# Designing an antibody Fv against a Kutzneria anti-sigma factor antagonist

The target, an anti-sigma factor antagonist from Kutzneria: MTDPHSTLEVVREDEEHAVVVRVLGELDMATTPLLAQRLYEAESTVVPPTPVVLDLGRLRFIGSTGLALLIEHHRRCAELGIELRLVADHNAVLKPLHLTSLDTIFTVVPTMRQALDIEG

The starting Fv, with heavy (HC) and light (LC) chains each numbered sequentially: VH: QVQLVQSGAEVKKPGASVKVSCKASGYTFTNATIHWVRQAPGQGLEWMGWILPLFDWTNYTQMFQGRVTMTRDTSISTAYMEVSRLRSDDTAVYYCARIPSSGEPGYGMDVWGKGTTVTVSS VL: QSALTQPPSASGSPGQSVTISCTGTSSDIGYRNYVSWYQQHPGKAPKLMIYEVSKRPSGVPDRFSGSKSGNTASLTVSGLQAEDEADYYCSSRLSSGRRVFGGGTKLTVL

Modelled complex:
Amino acid sequence: MTDPHSTLEVVREDEEHAVVVRVLGELDMATTPLLAQRLYEAESTVVPPTPVVLDLGRLRFIGSTGLALLIEHHRRCAELGIELRLVADHNAVLKPLHLTSLDTIFTVVPTMRQALDIEG
Amino acid sequence: QVQLVQSGAEVKKPGASVKVSCKASGYTFTNATIHWVRQAPGQGLEWMGWILPLFDWTNYTQMFQGRVTMTRDTSISTAYMEVSRLRSDDTAVYYCARIPSSGEPGYGMDVWGKGTTVTVSS
Amino acid sequence: QSALTQPPSASGSPGQSVTISCTGTSSDIGYRNYVSWYQQHPGKAPKLMIYEVSKRPSGVPDRFSGSKSGNTASLTVSGLQAEDEADYYCSSRLSSGRRVFGGGTKLTVL
Repeated sequence: MTDPHSTLEVVREDEEHAVVVRVLGELDMATTPLLAQRLYEAESTVVPPTPVVLDLGRLRFIGSTGLALLIEHHRRCAELGIELRLVADHNAVLKPLHLTSLDTIFTVVPTMRQALDIEG
Repeated sequence: QVQLVQSGAEVKKPGASVKVSCKASGYTFTNATIHWVRQAPGQGLEWMGWILPLFDWTNYTQMFQGRVTMTRDTSISTAYMEVSRLRSDDTAVYYCARIPSSGEPGYGMDVWGKGTTVTVSS
Repeated sequence: QSALTQPPSASGSPGQSVTISCTGTSSDIGYRNYVSWYQQHPGKAPKLMIYEVSKRPSGVPDRFSGSKSGNTASLTVSGLQAEDEADYYCSSRLSSGRRVFGGGTKLTVL
């Protein structure tokens, strides 16, 4: 079993109108390969207009390699005509995005409901 | 005070290249995306692309077909836009503008340079 | 061609209201709330008037308002004044982070 304090857990959930990839733990040089593989798999299976939703809500840390991974997959999704939506509402994710201006490029929403366009 | 200062007007012949500079002050250069927008005489605004300075990450409109390069020098807070193989229909005012990192994801281009007139004539 | 369609002109008398439309698709105007509006006087750089569909930056008077319904955004200028005579551009952000502009509307104050 992985150490939940020093590792990354990635869970995929296929929703009716989205492919959801949930991430828990820390995203750094050691753990980005796992997420990269799971994002690649999700991106290879969706058909537009179905989005890929990356839920970062339980990510405790994202380092520079994690940000570079997000850039790479945003670019790949754009090339494939796939929308990538990020879910985050906490400083461990939001502050790095703001300090790097990535929040001006990425679609970042605070809740999964907003990411899935759920209306009561 | 946030400011974008652009280089002066340029006159070029078809087939040449032009490089326009945009020097930022009054904010942390890497906390905003720099966009380039041109406007031909009597025409509307045309988005050309952006550069995200920290990562040297760019995205260009397809219309330029590899003729545009956007770069930056973070040590002097300056963005650059170069158009190669100039044509007469590249005659325009070229603006730089920033979109700052904010808590509002739909924020717009809040500070613009005064524009750089590029004239391409034979 | 422009991705966003605006009427080429609009007009009104001082004190009246004028609404300028901006029509796109579900990929731009209809995509989230990334609509902005810019005012441009002759010979000047554009100025941000509205962002996030309906929000005003500091210093923009509340007689400028924005809204959208489906794939059409609207800018309303109420209490029309002579200095409002300018070109107005809508803009939207796509999911790729790219931007698009409308073709522009020349607003004339009669």

Binding has not been measured; every structure and effect here comes from structure prediction.

## The HC loops around target residues 98–105

What does HC T33V do? The predicted effect is positive, and this becomes the working design. Both side chains rest against target I105, but valine replaces a hydroxyl with a methyl, which probably suits that nonpolar neighbor. LC R93 also gains contacts with target D103 and T104.

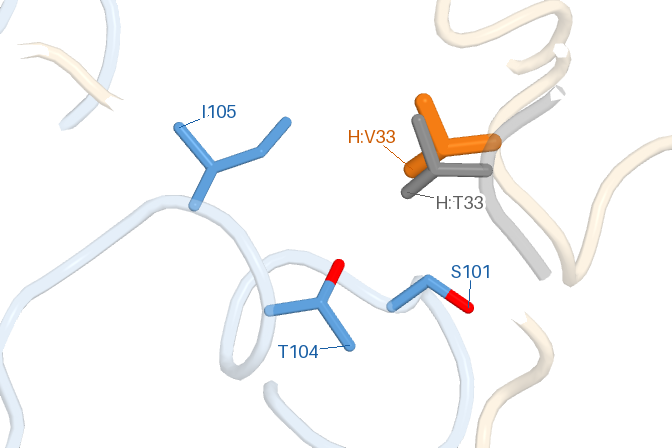
HC T33V beside target S101, T104 and I105, with the old side chain gray, the new one orange and target residues blue. Throughout, dashed lines are the polar contacts of just the one model drawn; the text goes by what most predictions agree on, which may be fewer bonds.

How does HC S101D fare? It is predicted to bind far worse. The serine touches target S101 and hydrogen-bonds to the backbone of target H98, whereas the variant cannot be placed reliably. Aspartate's charge and extra size may both fit poorly there.

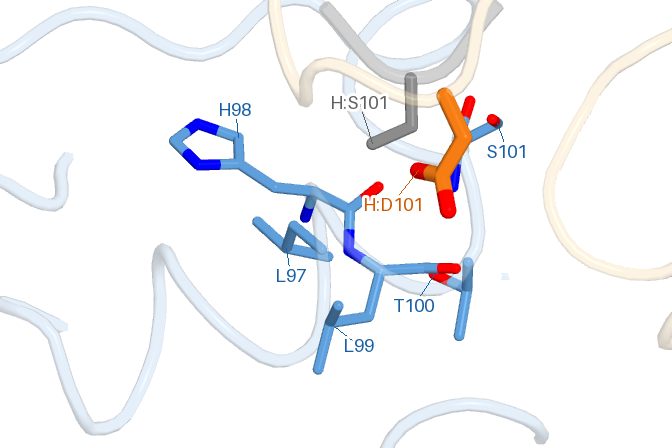
HC S101D overlaid on the earlier pose, near target H98, L99 and S101.

What if HC A32G and V33I come together? They are expected to hurt badly. Position 32 grazes target S101 either way. Isoleucine keeps target I105 and reaches target S101, but HC F55 loses target T100 and L102. Crowding is plausible, though glycine could also loosen the loop.

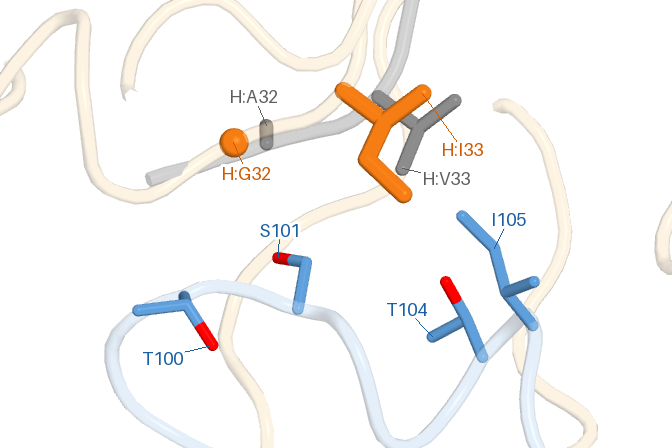
HC A32G and V33I near target T100, S101 and I105.

## The LC contacts and neighboring HC loops

What follows from LC Y31K with R93P? The predicted effect is strongly negative, with no dependable pose. LC Y31 normally hydrogen-bonds to target E83 and T107, and LC R93 to the backbone of target D103, T104 and F106. Proline cannot donate such bonds, but either change could be responsible.

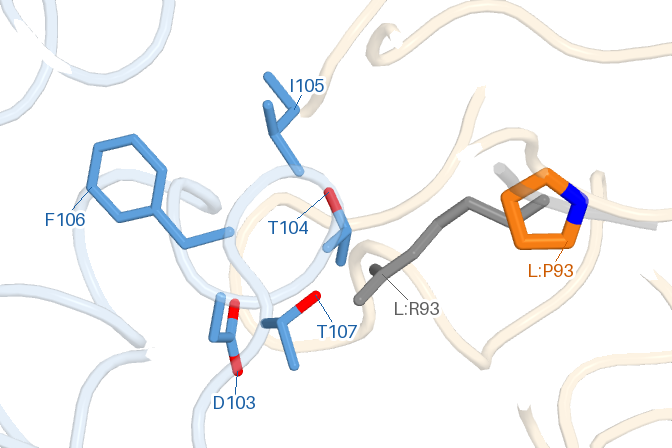
LC R93P overlaid on the earlier pose, beside target D103, T104 and F106.

And HC S101F with G103S? Predicted binding is much weaker, and the complex has no clear arrangement. The original serine bonds to the backbone of target H98, while the glycine brushes target H98 and D103. Enlarging both may overfill this space.

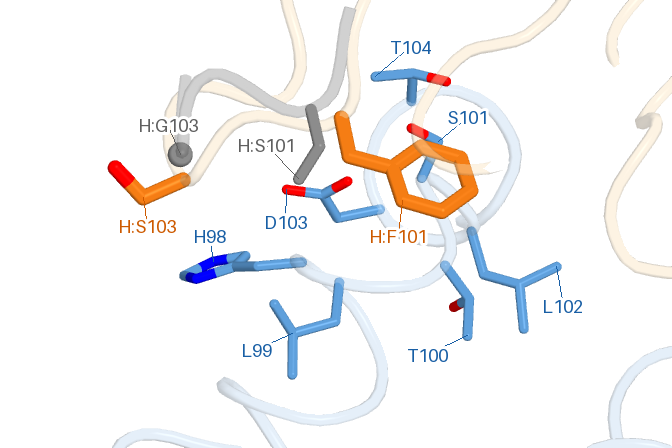
HC S101F and G103S overlaid on the earlier pose, near target H98, S101 and D103.

What happens with HC W57D and LC R32Y? The pair is predicted to bind worse. Tryptophan covers target I71, H74, L102, I105 and F106; aspartate keeps only I71 and adds a salt bridge to target R75. The new LC tyrosine trades arginine's bonds to target Q114 and D117 for contacts with E83, T107 and I118, while LC Y31 loses its hydrogen bonds. The gains apparently fall short of the losses.

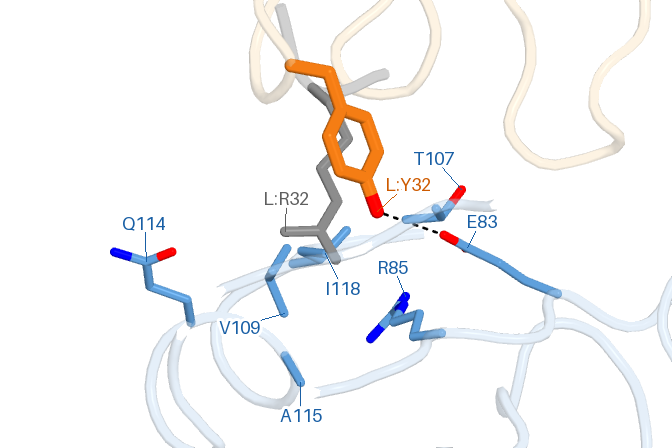
LC R32Y among target E83, T107, Q114 and I118.

## The HC side of target T100, S101 and L102

Does HC N31F help or hurt? It is expected to hurt greatly. The backbone hydrogen bond to target S101 disappears, phenylalanine finds no lasting partner, and the pose shifts. Asparagine may help hold this loop in register.

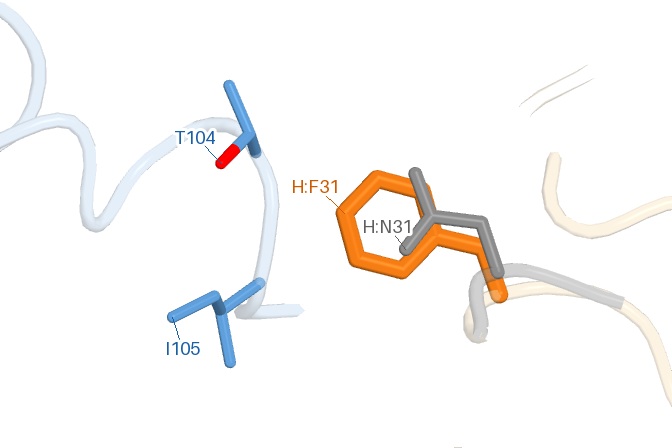
HC N31F with target T104 and I105, the old binder overlaid on the new pose.

How about HC L52Y? This variant is predicted to bind far more weakly. Leucine contacts target L102, and tyrosine adds T100 and I105. However, HC L54 and F55 both lose target T100, and F55 also loses target L67. The ring seems to gain contacts at its neighbors' expense.

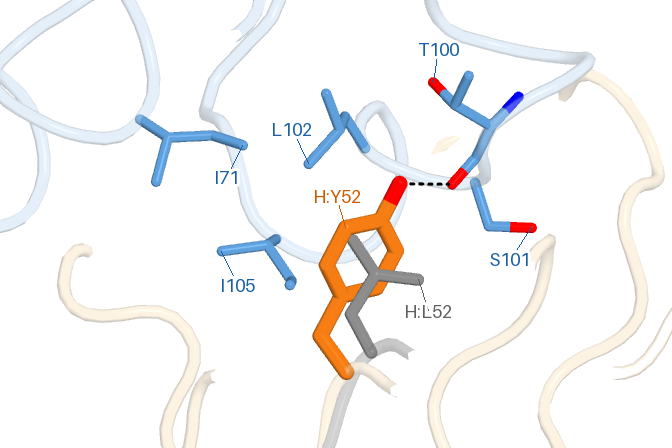
HC L52Y beside target T100, L102 and I105.

What does HC S101H bring? Its predicted effect is negative. Histidine still touches target S101 but lacks serine's hydrogen bond to the backbone of target H98. Together with the earlier steps, this suggests a preference for a small side chain.

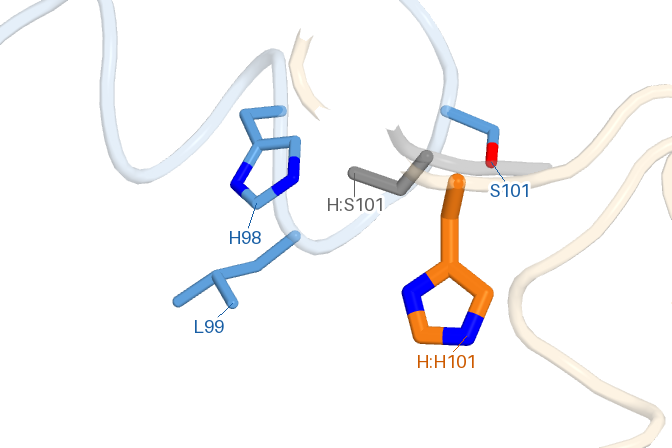
HC S101H near target H98, L99 and S101.

## The LC edge near target E83 and E119

What comes of LC G30R with Y31F? The pair is predicted to bind more tightly, and both join HC T33V in the working design. Position 30 has no stable contact before or after. Phenylalanine gives up tyrosine's hydrogen bonds to target E83 and T107 and only skims E119. Elsewhere, LC S96 bonds to target H74, HC W57 reaches target R75, and LC R32 no longer sits close to the like-charged target R85. These indirect shifts may account for a gain that the changed residues' own contacts do not explain.

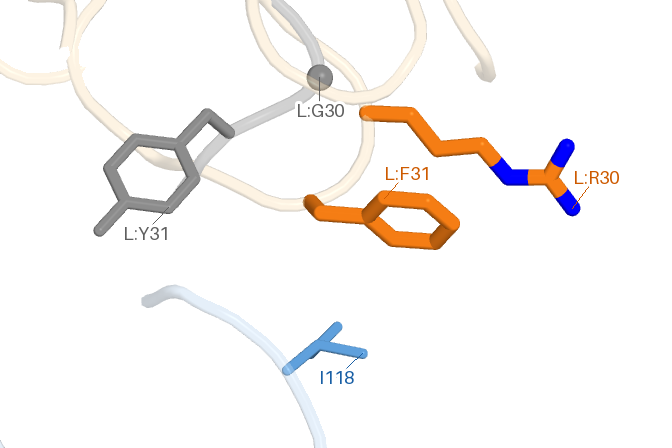
LC G30R and Y31F with target I118, the old binder overlaid on the new pose.

What about LC S95N? Predicted binding is essentially unchanged, so serine stays. Asparagine leans against target E83 where serine has no consistent partner, but that contact appears to add little.

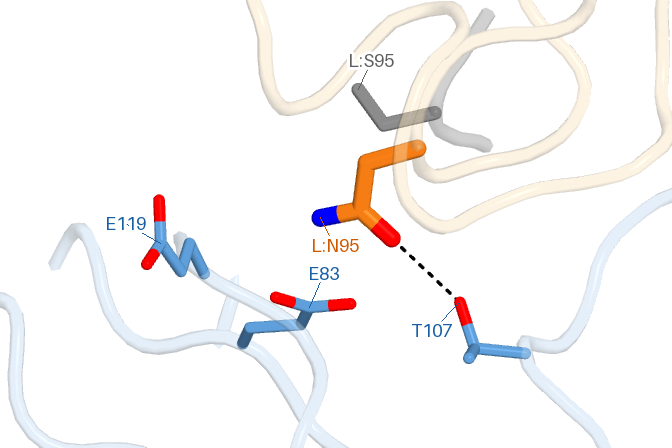
LC S95N near target E83, T107 and E119.

## The second HC loop and its surroundings

How do HC L52S and I99P fare together? Their predicted effect is strongly negative. Leucine lies against target L102 and I105, while serine scarcely reaches I105. Position 99 only brushes target T104 in either form. Lost nonpolar contact is a likely cause, although proline may also distort its loop.

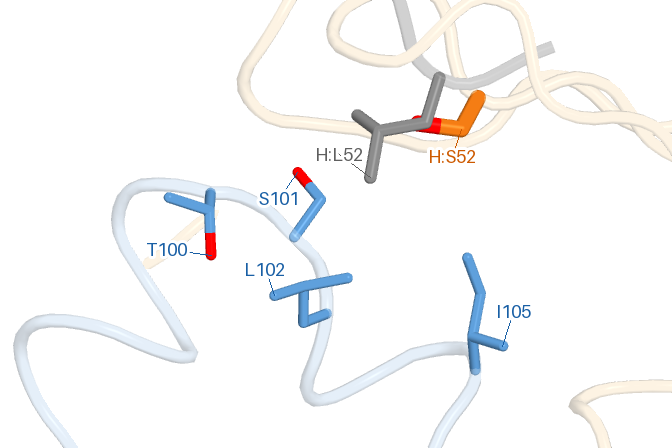
HC L52S beside target L102 and I105.

What results from HC W57L with LC R93Q? Binding is predicted to be far worse. Of tryptophan's broad footprint, leucine retains just target I71. Glutamine keeps the bond to the backbone of target T104 but loses those to D103 and F106. Two anchors shrink at once, so their effects cannot be separated.

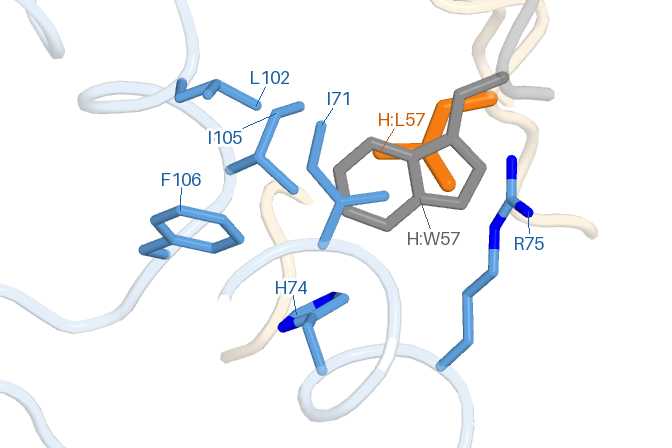
HC W57L with target I71, H74, R75 and I105.

What if HC L54S accompanies HC S101H? This step is expected to hurt severely. Serine largely loses leucine's contact with target T100. Histidine here keeps the backbone bond to target H98 and adds contacts with H98 and L99, but HC W57 loses target R75 and LC S96 loses target H74. Added local contact need not improve the whole interface.

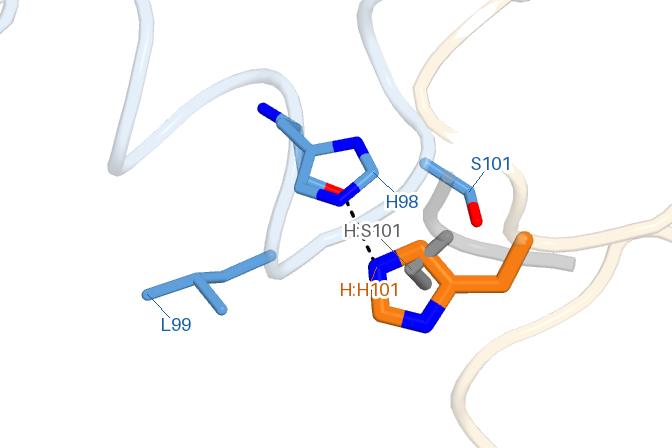
HC S101H beside target H98, L99 and S101.

And HC L52F with E104K? The variant is predicted to bind much more weakly and has no trustworthy pose. The leucine contacts target L102 and I105, whereas the glutamate has no regular partner. A ring may again be too bulky at position 52, but the charge reversal could also matter.

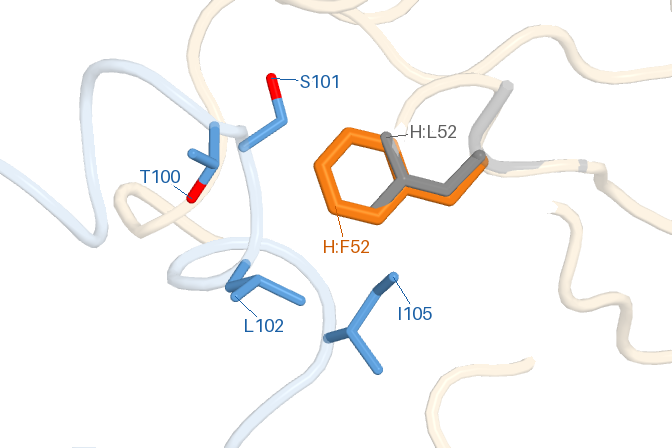
HC L52F overlaid on the earlier pose, near target T100, L102 and I105.

What do HC W57Y and LC S96P do? They are expected to help, and both are kept. Tyrosine gives up target L102 and F106 but retains I71, H74, R75 and I105, adding hydrogen bonds to H74 and the R75 backbone. Proline exchanges serine's hydrogen bond to target H74 for close contact with H74 and A78. Both seem suited to this partly polar helix, though neither is tested alone.

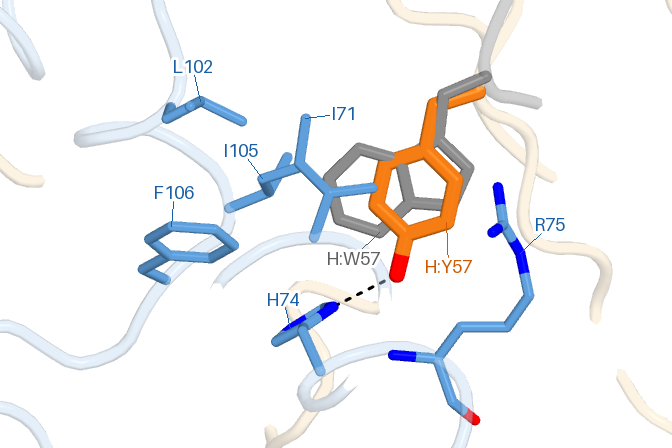
HC W57Y with target I71, H74, R75 and I105.

## The whole interface

The best design carries HC T33V and W57Y with LC G30R, Y31F and S96P, and is predicted to bind far better than the start.

Its sequence: VH: QVQLVQSGAEVKKPGASVKVSCKASGYTFTNAVIHWVRQAPGQGLEWMGWILPLFDYTNYTQMFQGRVTMTRDTSISTAYMEVSRLRSDDTAVYYCARIPSSGEPGYGMDVWGKGTTVTVSS VL: QSALTQPPSASGSPGQSVTISCTGTSSDIRFRNYVSWYQQHPGKAPKLMIYEVSKRPSGVPDRFSGSKSGNTASLTVSGLQAEDEADYYCSSRLSPGRRVFGGGTKLTVL

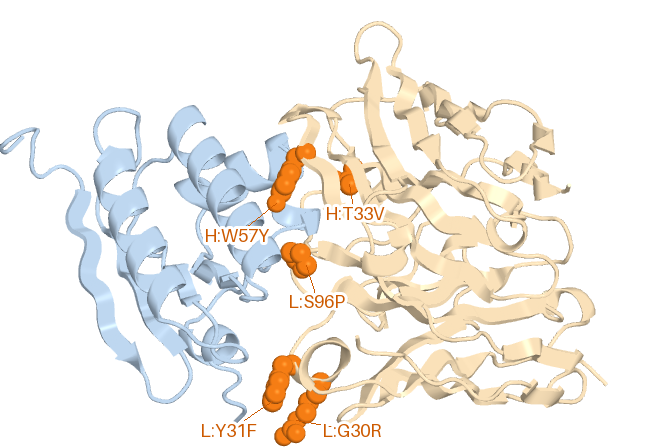
The final complex, with the target pale blue, the binder pale orange and side chains that differ from the start as orange spheres.

The predictions favor closely fitted nonpolar side chains over target T100, L102 and I105: HC V33, W50, L52, L54 and F55. Beside them, HC N31, the small HC S101 and the long, positive LC R93 supply hydrogen bonds along target residues 98–104.

At the helix bearing target H74, they favor a hydrogen-bonding aromatic at HC 57 paired with proline at LC 96. At the acidic edge, LC R30 and R32 end up in salt bridges with target E119 and D117 respectively, and LC F31 lies against both target residues.

They argue against larger or charged residues at HC 101 and bulky rings at HC 31 or 52. On the less direct evidence of paired changes, also avoid enlarging HC V33, cutting HC L52 or L54 down to serine, removing the aromatic ring at HC 57, or replacing LC R93.